The target was a toxin from Gammaproteobacteria, possibly a single domain of it.

Target sequence: MRFNVSREALEDLRAIGRYTQKIWGAAQRRKYLNGLDERFRFLATNPLISPLRAEFSPPVRIHHHDSHLIVYLVEDTHITIIRVLHGSMDIEAHLDN

Starting antibody Fv, with heavy chain (HC) and light chain (LC) each numbered sequentially: VH: EVQLVESGGGLVQPGGSLRLSCAASGFTLKKYKMSWVRQAPGKGLEWVSVIQSKTNTYYADSVKGRFTISRHNSKNTLYLQMNSLRAEDTAVYYCARDDDEPDVWGQGTTVTVSS VL: DIVMTQSPSFLSASVGDRVTITCRASQGIIFLLAWYQQKPGKAPKLLIYAASYLQSGVPSRFSGSGSGTEFTLTISSLQPEDFATYYCQQYFDFSPLTFGQGTKLEIK

Structure prediction before any mutation:
Amino acid sequence: MRFNVSREALEDLRAIGRYTQKIWGAAQRRKYLNGLDERFRFLATNPLISPLRAEFSPPVRIHHHDSHLIVYLVEDTHITIIRVLHGSMDIEAHLDN
Amino acid sequence: EVQLVESGGGLVQPGGSLRLSCAASGFTLKKYKMSWVRQAPGKGLEWVSVIQSKTNTYYADSVKGRFTISRHNSKNTLYLQMNSLRAEDTAVYYCARDDDEPDVWGQGTTVTVSS
Amino acid sequence: DIVMTQSPSFLSASVGDRVTITCRASQGIIFLLAWYQQKPGKAPKLLIYAASYLQSGVPSRFSGSGSGTEFTLTISSLQPEDFATYYCQQYFDFSPLTFGQGTKLEIK
């Protein structure tokens, strides 16, 4: 199973990349973005590993990775990465359903 | 409207110096990474330098030690100081706003290094 | 440095043709790849970012795909204004950012 990245998740990844490079430099940026990509591939292979959170609309799955939360949907042929949020963020406030 | 306008190109002898300017309008230059990209006659695009902050600058190996990128925030202007110029530095020089990928480009200014 | 290799370097095609240009990275760049169009005497114009996302104002006949090391730009039905040189560019590594050597698309 493959993954797609939503436009909102792409902007989250851009912000993560800018912040990581500013604070820790280009090498750490590369390492962290590669780690997220590997985790997205892991989720695409194991789409049901995180429980469905029915309190959201639409219901989503949330996977913890390092200091971030990966919010995704399982679709027929792929998963969609909806958001990549910092672990201290209010999930409900950042998911406008 | 977002615009970038380069100036300061010209003819210079090998070993000479030249300073390129890039005036930005429609956005605040200091909030973005800014890049210089050059194109030799009939050739492809080559990245030259990027500035992220006053202390965070990067250069292509072919220009390290000879070129300096800088900016003047109150003038909203990017600069490229080019020293010890060589024939292979002959190109059109573009400035670009670099929000991870160059999305806004200037029209370019031509630098010719020739005896 | 991450070397970006485009193929073909030169392509001749007719209006209405489907055209595919490929770009290969010397190491993995995940999806951090942009495509540019450049017409003679003009600055490059961003077409595609993040391998597959259309820049605002770019016609839908342009599409991009790929991840890792292999990427494609496709023009589904070539128009007269599409004859230009096309460049891919990686932005995974900022030191340095690198471009492919270009693909010149000419009218047959």

All structures and outcomes here came from a predictive model rather than from measurement, and real binding may differ.

Step 1 was LC Y53D, in CDR-L2. The tyrosine had hydrogen-bonded to the backbone of target V5 and packed against target R7 and L10. Predicted binding was weaker, and the starting design stayed as the current lead. The variant could not be placed on the toxin with confidence. A short, charged side chain may have been a poor match for a site made partly of backbone and leucine, even with an arginine nearby.

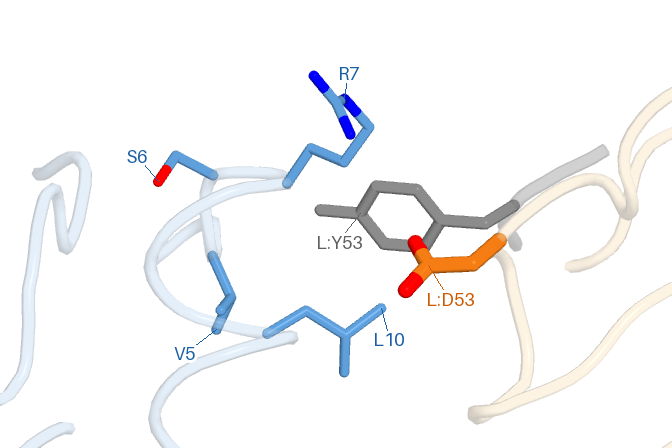
LC Y53D laid onto the earlier pose, with the old side chain in gray, the new one in orange and target V5, S6, R7 and L10 in blue. Each close-up shows one of several predicted models, with close polar atoms joined by dashes; the text counts only contacts that most of the models share.

Step 2 tried HC Y58K in CDR-H2, where the tyrosine only grazed target Q21. The swap was computed to be unfavorable and was dropped. No reliable binding mode emerged. Such a light contact explained little, though an added positive charge may have been unwelcome against this arginine-rich face.

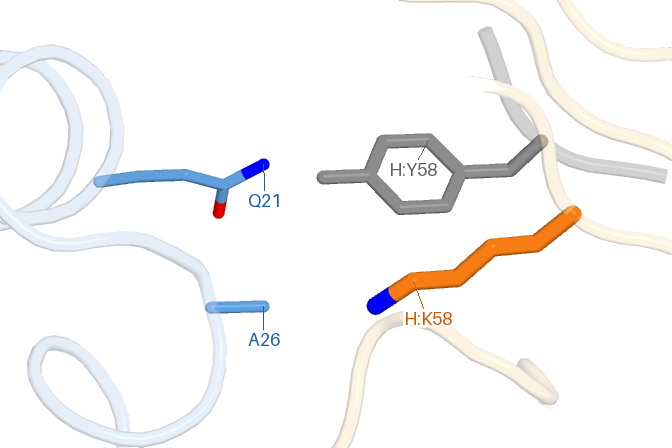
HC Y58K with target Q21 and A26.

In step 3, LC I30R replaced a CDR-L1 isoleucine that rested against target D37. The variant was expected to be a much weaker binder than the current lead. Its position on the target was uncertain, so there was no dependable sign of an arginine–aspartate pair. The site probably needed a compact nonpolar side chain more than a charge partner.

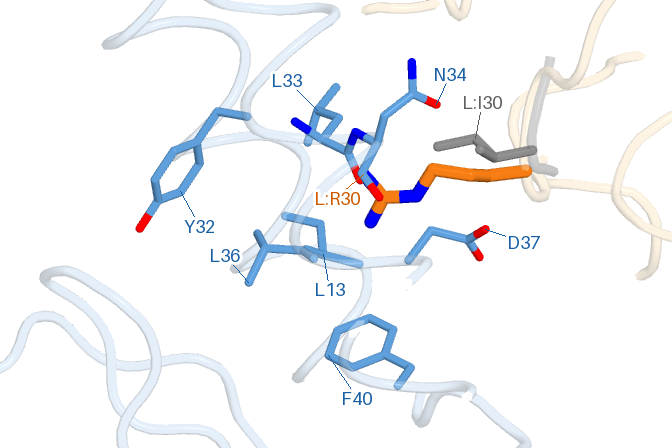
LC I30R overlaid on the earlier pose, among target residues including L33, N34, D37 and F40.

Step 4 made the swap LC F94S in CDR-L3, removing a ring that lay against target Q21 and R29. Predicted binding was stronger, and this design became the current lead. The serine formed a hydrogen bond to target Q21, while HC Q52 lost its own bond to that residue. A small hydroxyl side chain seemed to suit these polar neighbors better than a bulky hydrophobic ring.

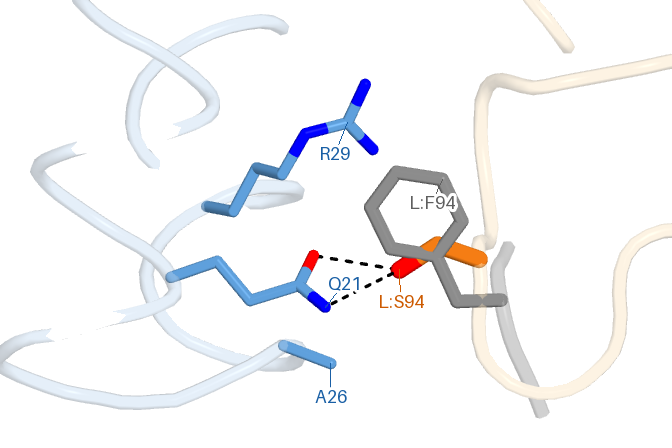
LC F94S beside target Q21, A26 and R29.

Step 5, HC E101Q, neutralized a CDR-H3 glutamate that formed a salt bridge with target R14. This was computed to be unfavorable, so the glutamate stayed. The glutamine still hydrogen-bonded to R14, and HC D100 picked up a salt bridge to it. However, the hydrogen bonds from the LC Y91 backbone to target R29 and from LC S94 to target Q21 were lost. The likely cost was one less negative charge facing a basic surface, together with those light-chain losses.

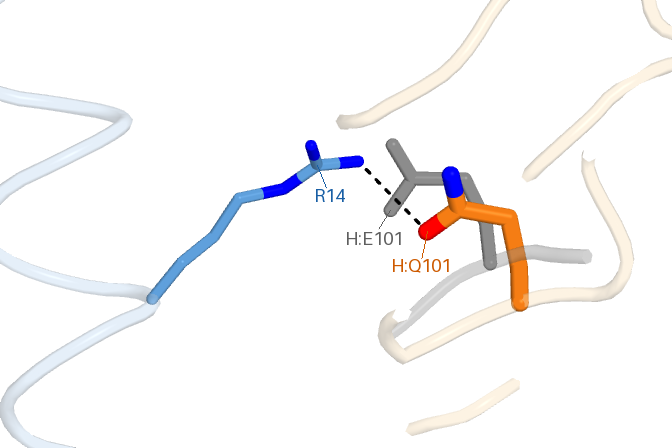
HC E101Q and target R14.

Step 6 moved to the neighboring residue with HC D100T. In the current lead, this aspartate made a salt bridge with target R29. Predicted binding was far weaker, and the swap was discarded. The model gave no trustworthy placement. Removing an acid near the target's arginines, with nothing to compensate, was a plausible cause.

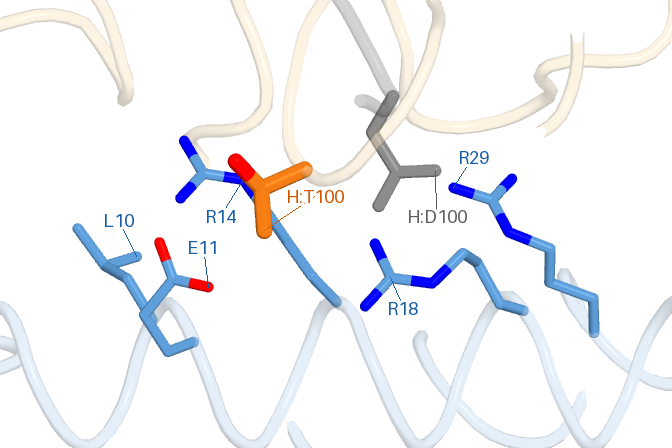
HC D100T superimposed on the earlier pose, with target L10, E11, R14, R18 and R29.

Step 7 put a larger residue at the same position, HC D100Y, again replacing the partner of target R29. This variant was expected to bind much more weakly, and the current lead was unchanged. Its docking was also unresolved. A tyrosine ring can stack against arginine, but here it apparently could not stand in for the charge, and its bulk may have crowded the loop.

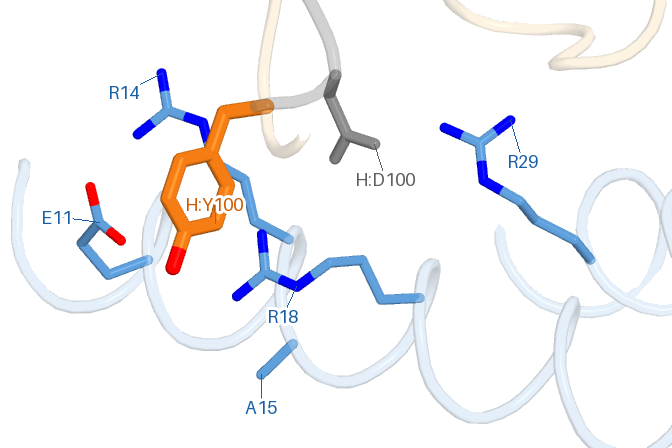
HC D100Y set on the earlier pose near target R14, R18 and R29.

Step 8 was HC Y58H. In the current lead, the tyrosine packed against target Q21. The swap was computed to be strongly unfavorable and was not kept. As with lysine, no dependable complex was obtained. The two results suggested that the broad tyrosine ring gave support that neither a flexible chain nor a smaller, more polar ring could supply.

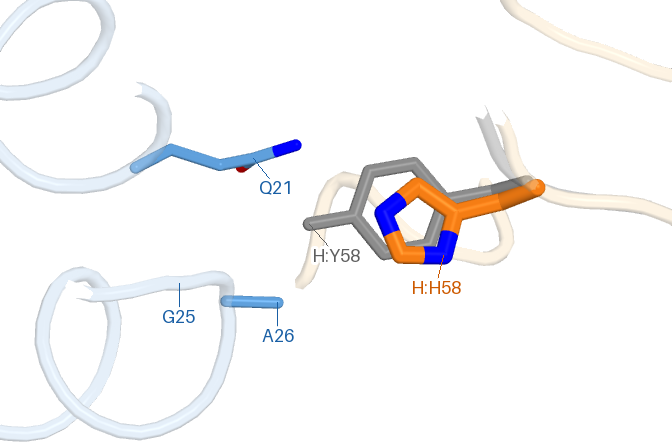
HC Y58H placed on the earlier pose, with target Q21, G25 and A26.

Step 9 introduced LC S94T, at the serine that hydrogen-bonded to target Q21. The result was expected to be a stronger binder, and it took over as the current lead. Threonine kept the same hydrogen bond, so the contacts alone did not explain the gain. Its extra methyl group may have filled a little space or steadied the loop while preserving the hydroxyl.

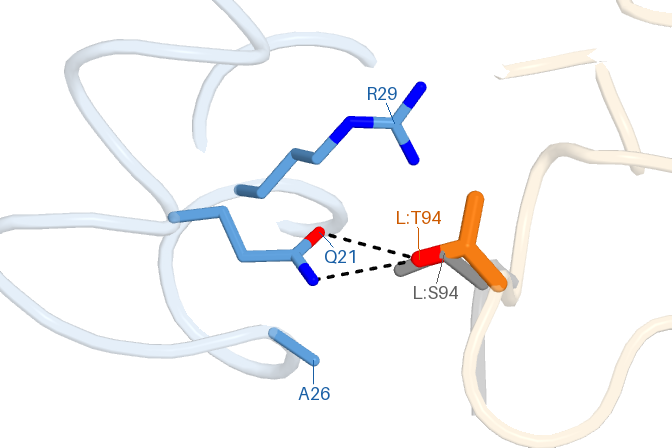
LC S94T with target Q21, A26 and R29.

Step 10 reversed a charge in CDR-L3 with LC D93R. The aspartate had packed against target R30 and formed a salt bridge with it. Predicted binding became much weaker, and the aspartate was retained. The variant had no well-defined position on the toxin. Most likely, an attraction had been turned into a repulsion between two arginines.

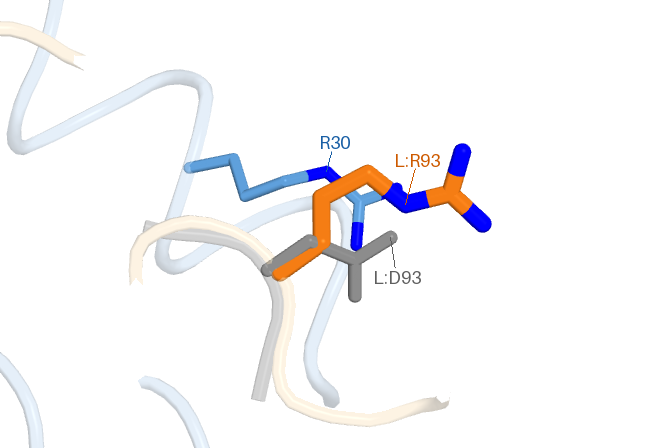
LC D93R overlaid on the earlier pose next to target R30.

Step 11 tested LC I30H, where the isoleucine now sat against target L33 and D37. The computed effect was strongly unfavorable, leaving the current lead in place. The binding mode was again uncertain. A flat, polar ring probably could not reproduce the fit of a branched aliphatic side chain against this helix.

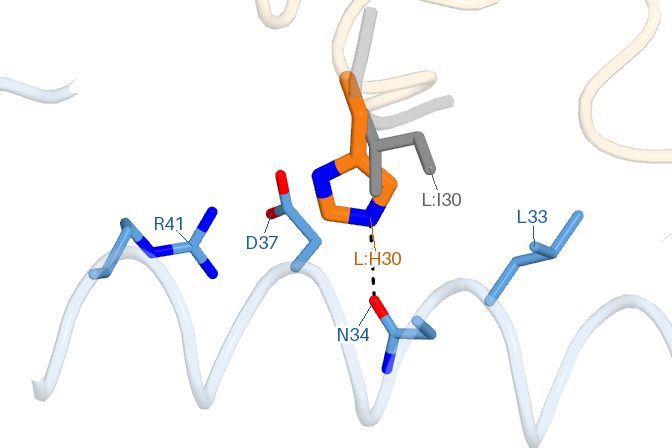
LC I30H with target L33, N34, D37 and R41.

In step 12, LC L32Q changed a CDR-L1 leucine that only brushed target R29 and L33. The variant was expected to be a far weaker binder and was set aside. The glutamine touched the same residues just as lightly. Elsewhere, HC Q52 gained packing with target K22, and HC N56 and HC Y58 gained hydrogen bonds to the backbone of target Q21 and A26, respectively. The HC D99 backbone lost its bond to target R14. These contacts did not account for so large a drop, but the leucine may have provided nonpolar support to the surrounding loops.

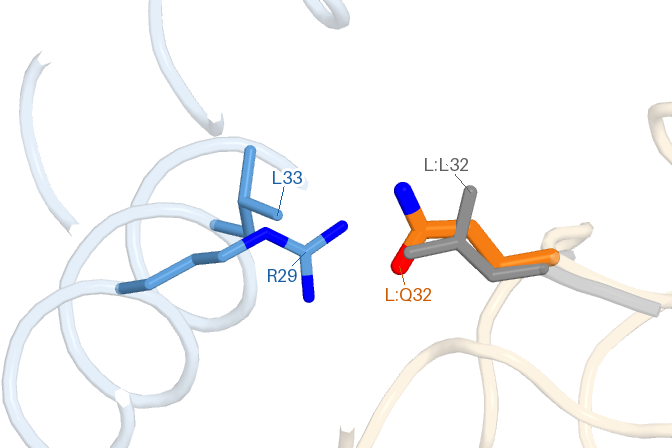
LC L32Q near target R29 and L33.

Step 13 repeated HC D100T, this time on the lead carrying LC T94, in which the aspartate made only glancing contact with target R14, R18 and R29. Predicted binding was again much weaker, and the swap was dropped. The complex could not be modelled reliably. The acid may have contributed through longer-range attraction even without a firm salt bridge, or the branched threonine may have distorted the loop.

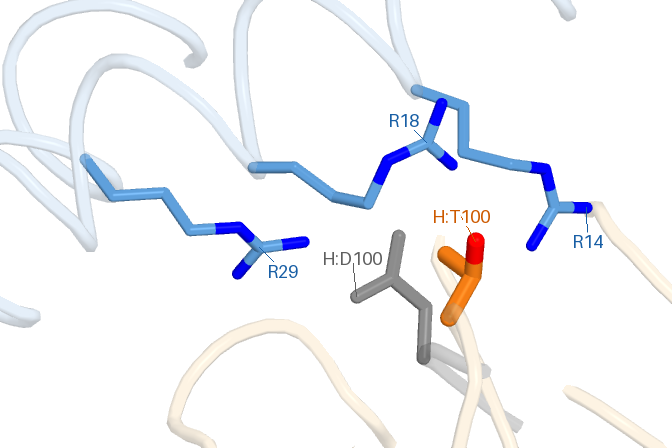
HC D100T laid onto the earlier pose, with target R14, R18 and R29.

Step 14 was LC Y53Q, replacing the tyrosine that bonded to the backbone of target V5 and lay against target R7 and L10. The swap was computed to be favorable, making this the current lead. Glutamine kept the V5 hydrogen bond and packed against target N4, and the binder shifted on the toxin. LC I30 gained contact with target N34 and LC F31 with target F40, while HC K33 came close to the like-charged target R18. The backbone hydrogen bonds from HC D99 to target R14 and from LC Y91 to target R29 disappeared, as did the packing of LC F92 against target N34. Longer than aspartate, uncharged, and slimmer than tyrosine, glutamine may have reached the target strand while letting CDR-L1 settle more closely.

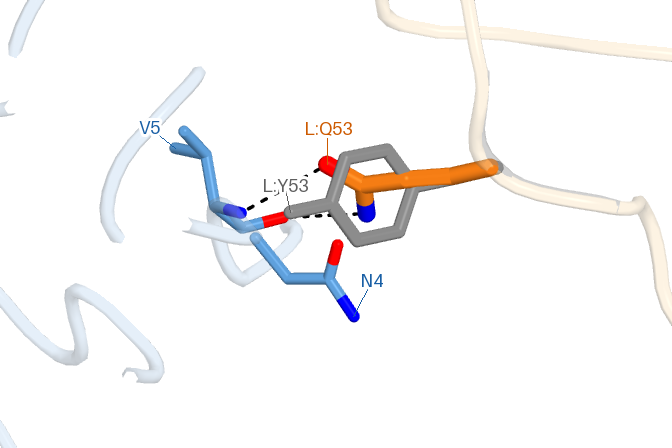
LC Y53Q with target N4 and V5, the old binder laid onto the new pose.

Step 15 combined LC L32F + Y49F + D93E. Beforehand, LC L32 had grazed target L10, the framework residue LC Y49 had packed against target R7 and L10, and LC D93 had made faint contact with target R29. Predicted binding was essentially unchanged, and none of the swaps was carried forward. LC F32 packed against target L13, LC F49 kept only the L10 contact, and LC E93 lightly touched target R30. Each swap preserved the hydrophobic or acidic character of its position, which may explain the tolerance, although gains and losses could also have cancelled.

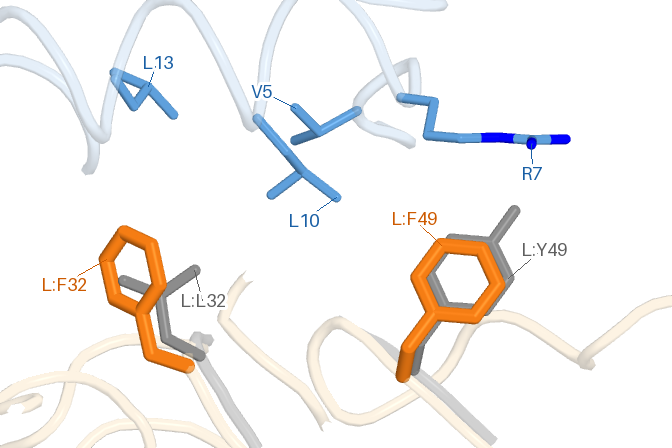
LC Y49F and LC L32F with target V5, R7, L10 and L13.

Step 16 brought together HC K33D + D99R + D100G. HC K33, in CDR-H1, had sat near the similarly charged target R14 and R18. HC D99 had formed a salt bridge with R14 but lay close to the acidic target E11, and HC D100 had both packed against R14 and bridged to it. Predicted binding was stronger, and all three swaps entered the current lead.

HC D33 now formed salt bridges with target R14 and R18, while HC R99 paired with target E11 and packed against target R7. HC G100 made only slight contact with R14. In addition, HC Q52 gained packing against R18, and the HC D98 backbone gained a hydrogen bond to R14. Two like-charge encounters had become opposite-charge pairs, a likely source of the gain, though no single swap could be credited. The new acid at HC 33 may also have made HC D100 dispensable here, unlike in the earlier single swaps.

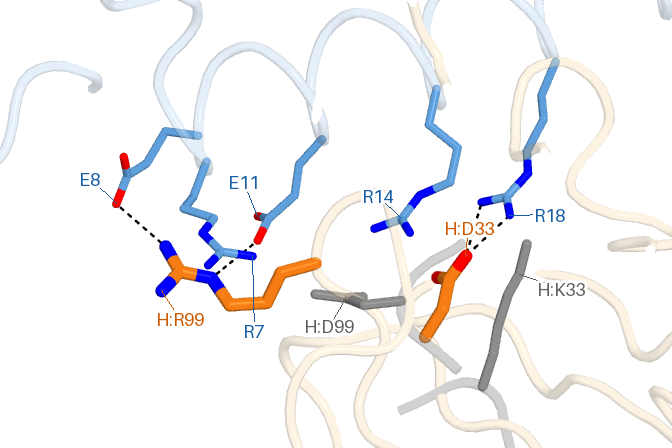
HC D99R and HC K33D with target R7, E8, E11, R14 and R18.

Step 17 tried LC I30Y, at an isoleucine that by then packed against target L33, N34 and D37. The variant was expected to be a much weaker binder, and isoleucine stayed. Tyrosine reached N34 and D37 but not L33, and the adjacent LC F31 lost its contact with target D37. Taken with arginine and histidine, this pointed to a snug site that accommodated larger, more polar side chains poorly.

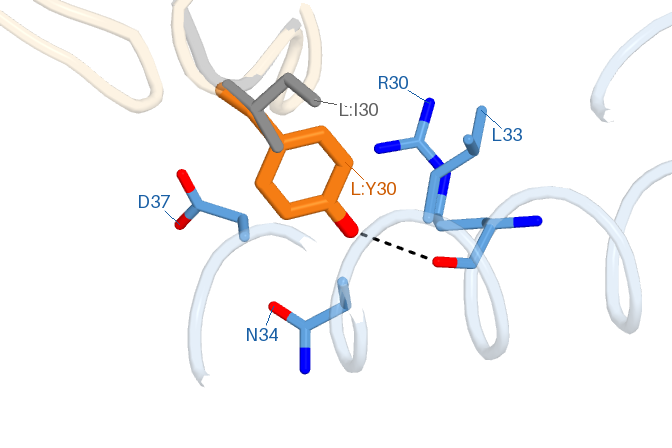
LC I30Y against target R30, L33, N34 and D37.

Step 18 joined HC D33Q + LC S52Y + LC Q53F. HC D33 had bridged target R14 and R18, LC S52 had no consistent target contact, and LC Q53 had packed against target N4 and V5 while bonding to the V5 backbone. The combination was computed to be unfavorable and was not adopted.

The binder changed position, leaving HC Q33 just grazing target R18. LC Y52 took over the V5 backbone bond, and LC F53 lay against target S6 and R7. HC N56 and HC Y58 gained packing with target K22 and Q21, respectively. HC R99 left target R7 and approached the like-charged target R14, the HC D98 backbone lost its bond to R14, and HC E101 lost its salt bridge to R7. The disrupted charge network probably outweighed the new packing, but the three swaps could not be judged separately.

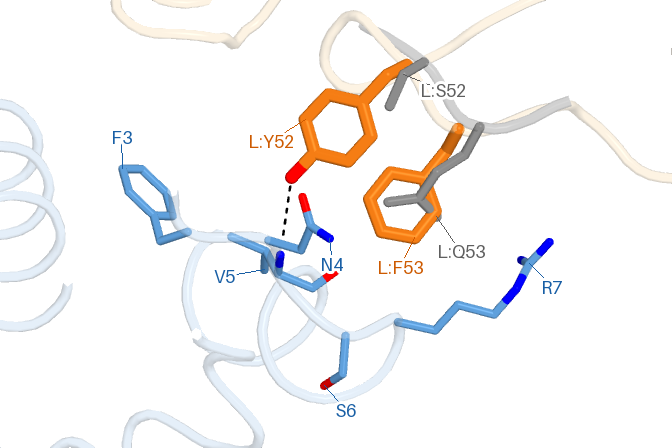
LC Q53F and LC S52Y with target F3 through R7, the old binder laid onto the new pose.

The best design overall came from step 16 and carried HC K33D + D99R + D100G with LC Y53Q + F94T. It was expected to be a far stronger binder than the starting design, and its interface was modelled with confidence.

Final sequence: VH: EVQLVESGGGLVQPGGSLRLSCAASGFTLKKYDMSWVRQAPGKGLEWVSVIQSKTNTYYADSVKGRFTISRHNSKNTLYLQMNSLRAEDTAVYYCARDRGEPDVWGQGTTVTVSS VL: DIVMTQSPSFLSASVGDRVTITCRASQGIIFLLAWYQQKPGKAPKLLIYAASQLQSGVPSRFSGSGSGTEFTLTISSLQPEDFATYYCQQYFDTSPLTFGQGTKLEIK

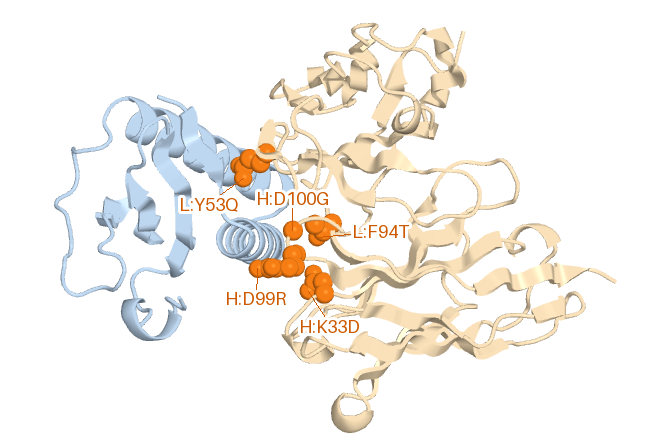
The whole final complex, with the target in pale blue, the binder in pale orange and the side chains that differ from the start as orange spheres.

For this target, the predictions favored a heavy chain that matched charges residue by residue. Acids at HC 33 and HC 98 met target R14, with HC D33 also reaching target R18, and HC E101 paired with target R7. Arginine at HC 99 faced target E11, so a positive charge had a place where an acidic partner was available.

On the light chain, they favored nonpolar packing bordered by hydrogen bonds. The compact LC I30 fitted against target L33, N34 and D37, and the ring of LC F31 contacted target F3, V5, L13, D37 and F40. LC Y49 covered target R7 and L10, while LC F92 lay against target R30 and L33 and bonded through its backbone to target R29. Glutamine at LC 53 engaged the backbone of target V5. Around the edge, LC Q27 and the LC G28 backbone bonded to target R30, LC Q55 to target R7, and LC S67 to target R41. A small hydroxyl residue, ideally threonine, was preferred at LC 94, although it was not among the main contacts in the final pose.

The predictions argued against larger or polar replacements for LC I30, glutamine at LC 32, aspartate at LC 53, arginine at LC 93, and lysine or histidine in place of HC Y58. They also disfavored removing a CDR-H3 acid without supplying another to meet the toxin's arginines.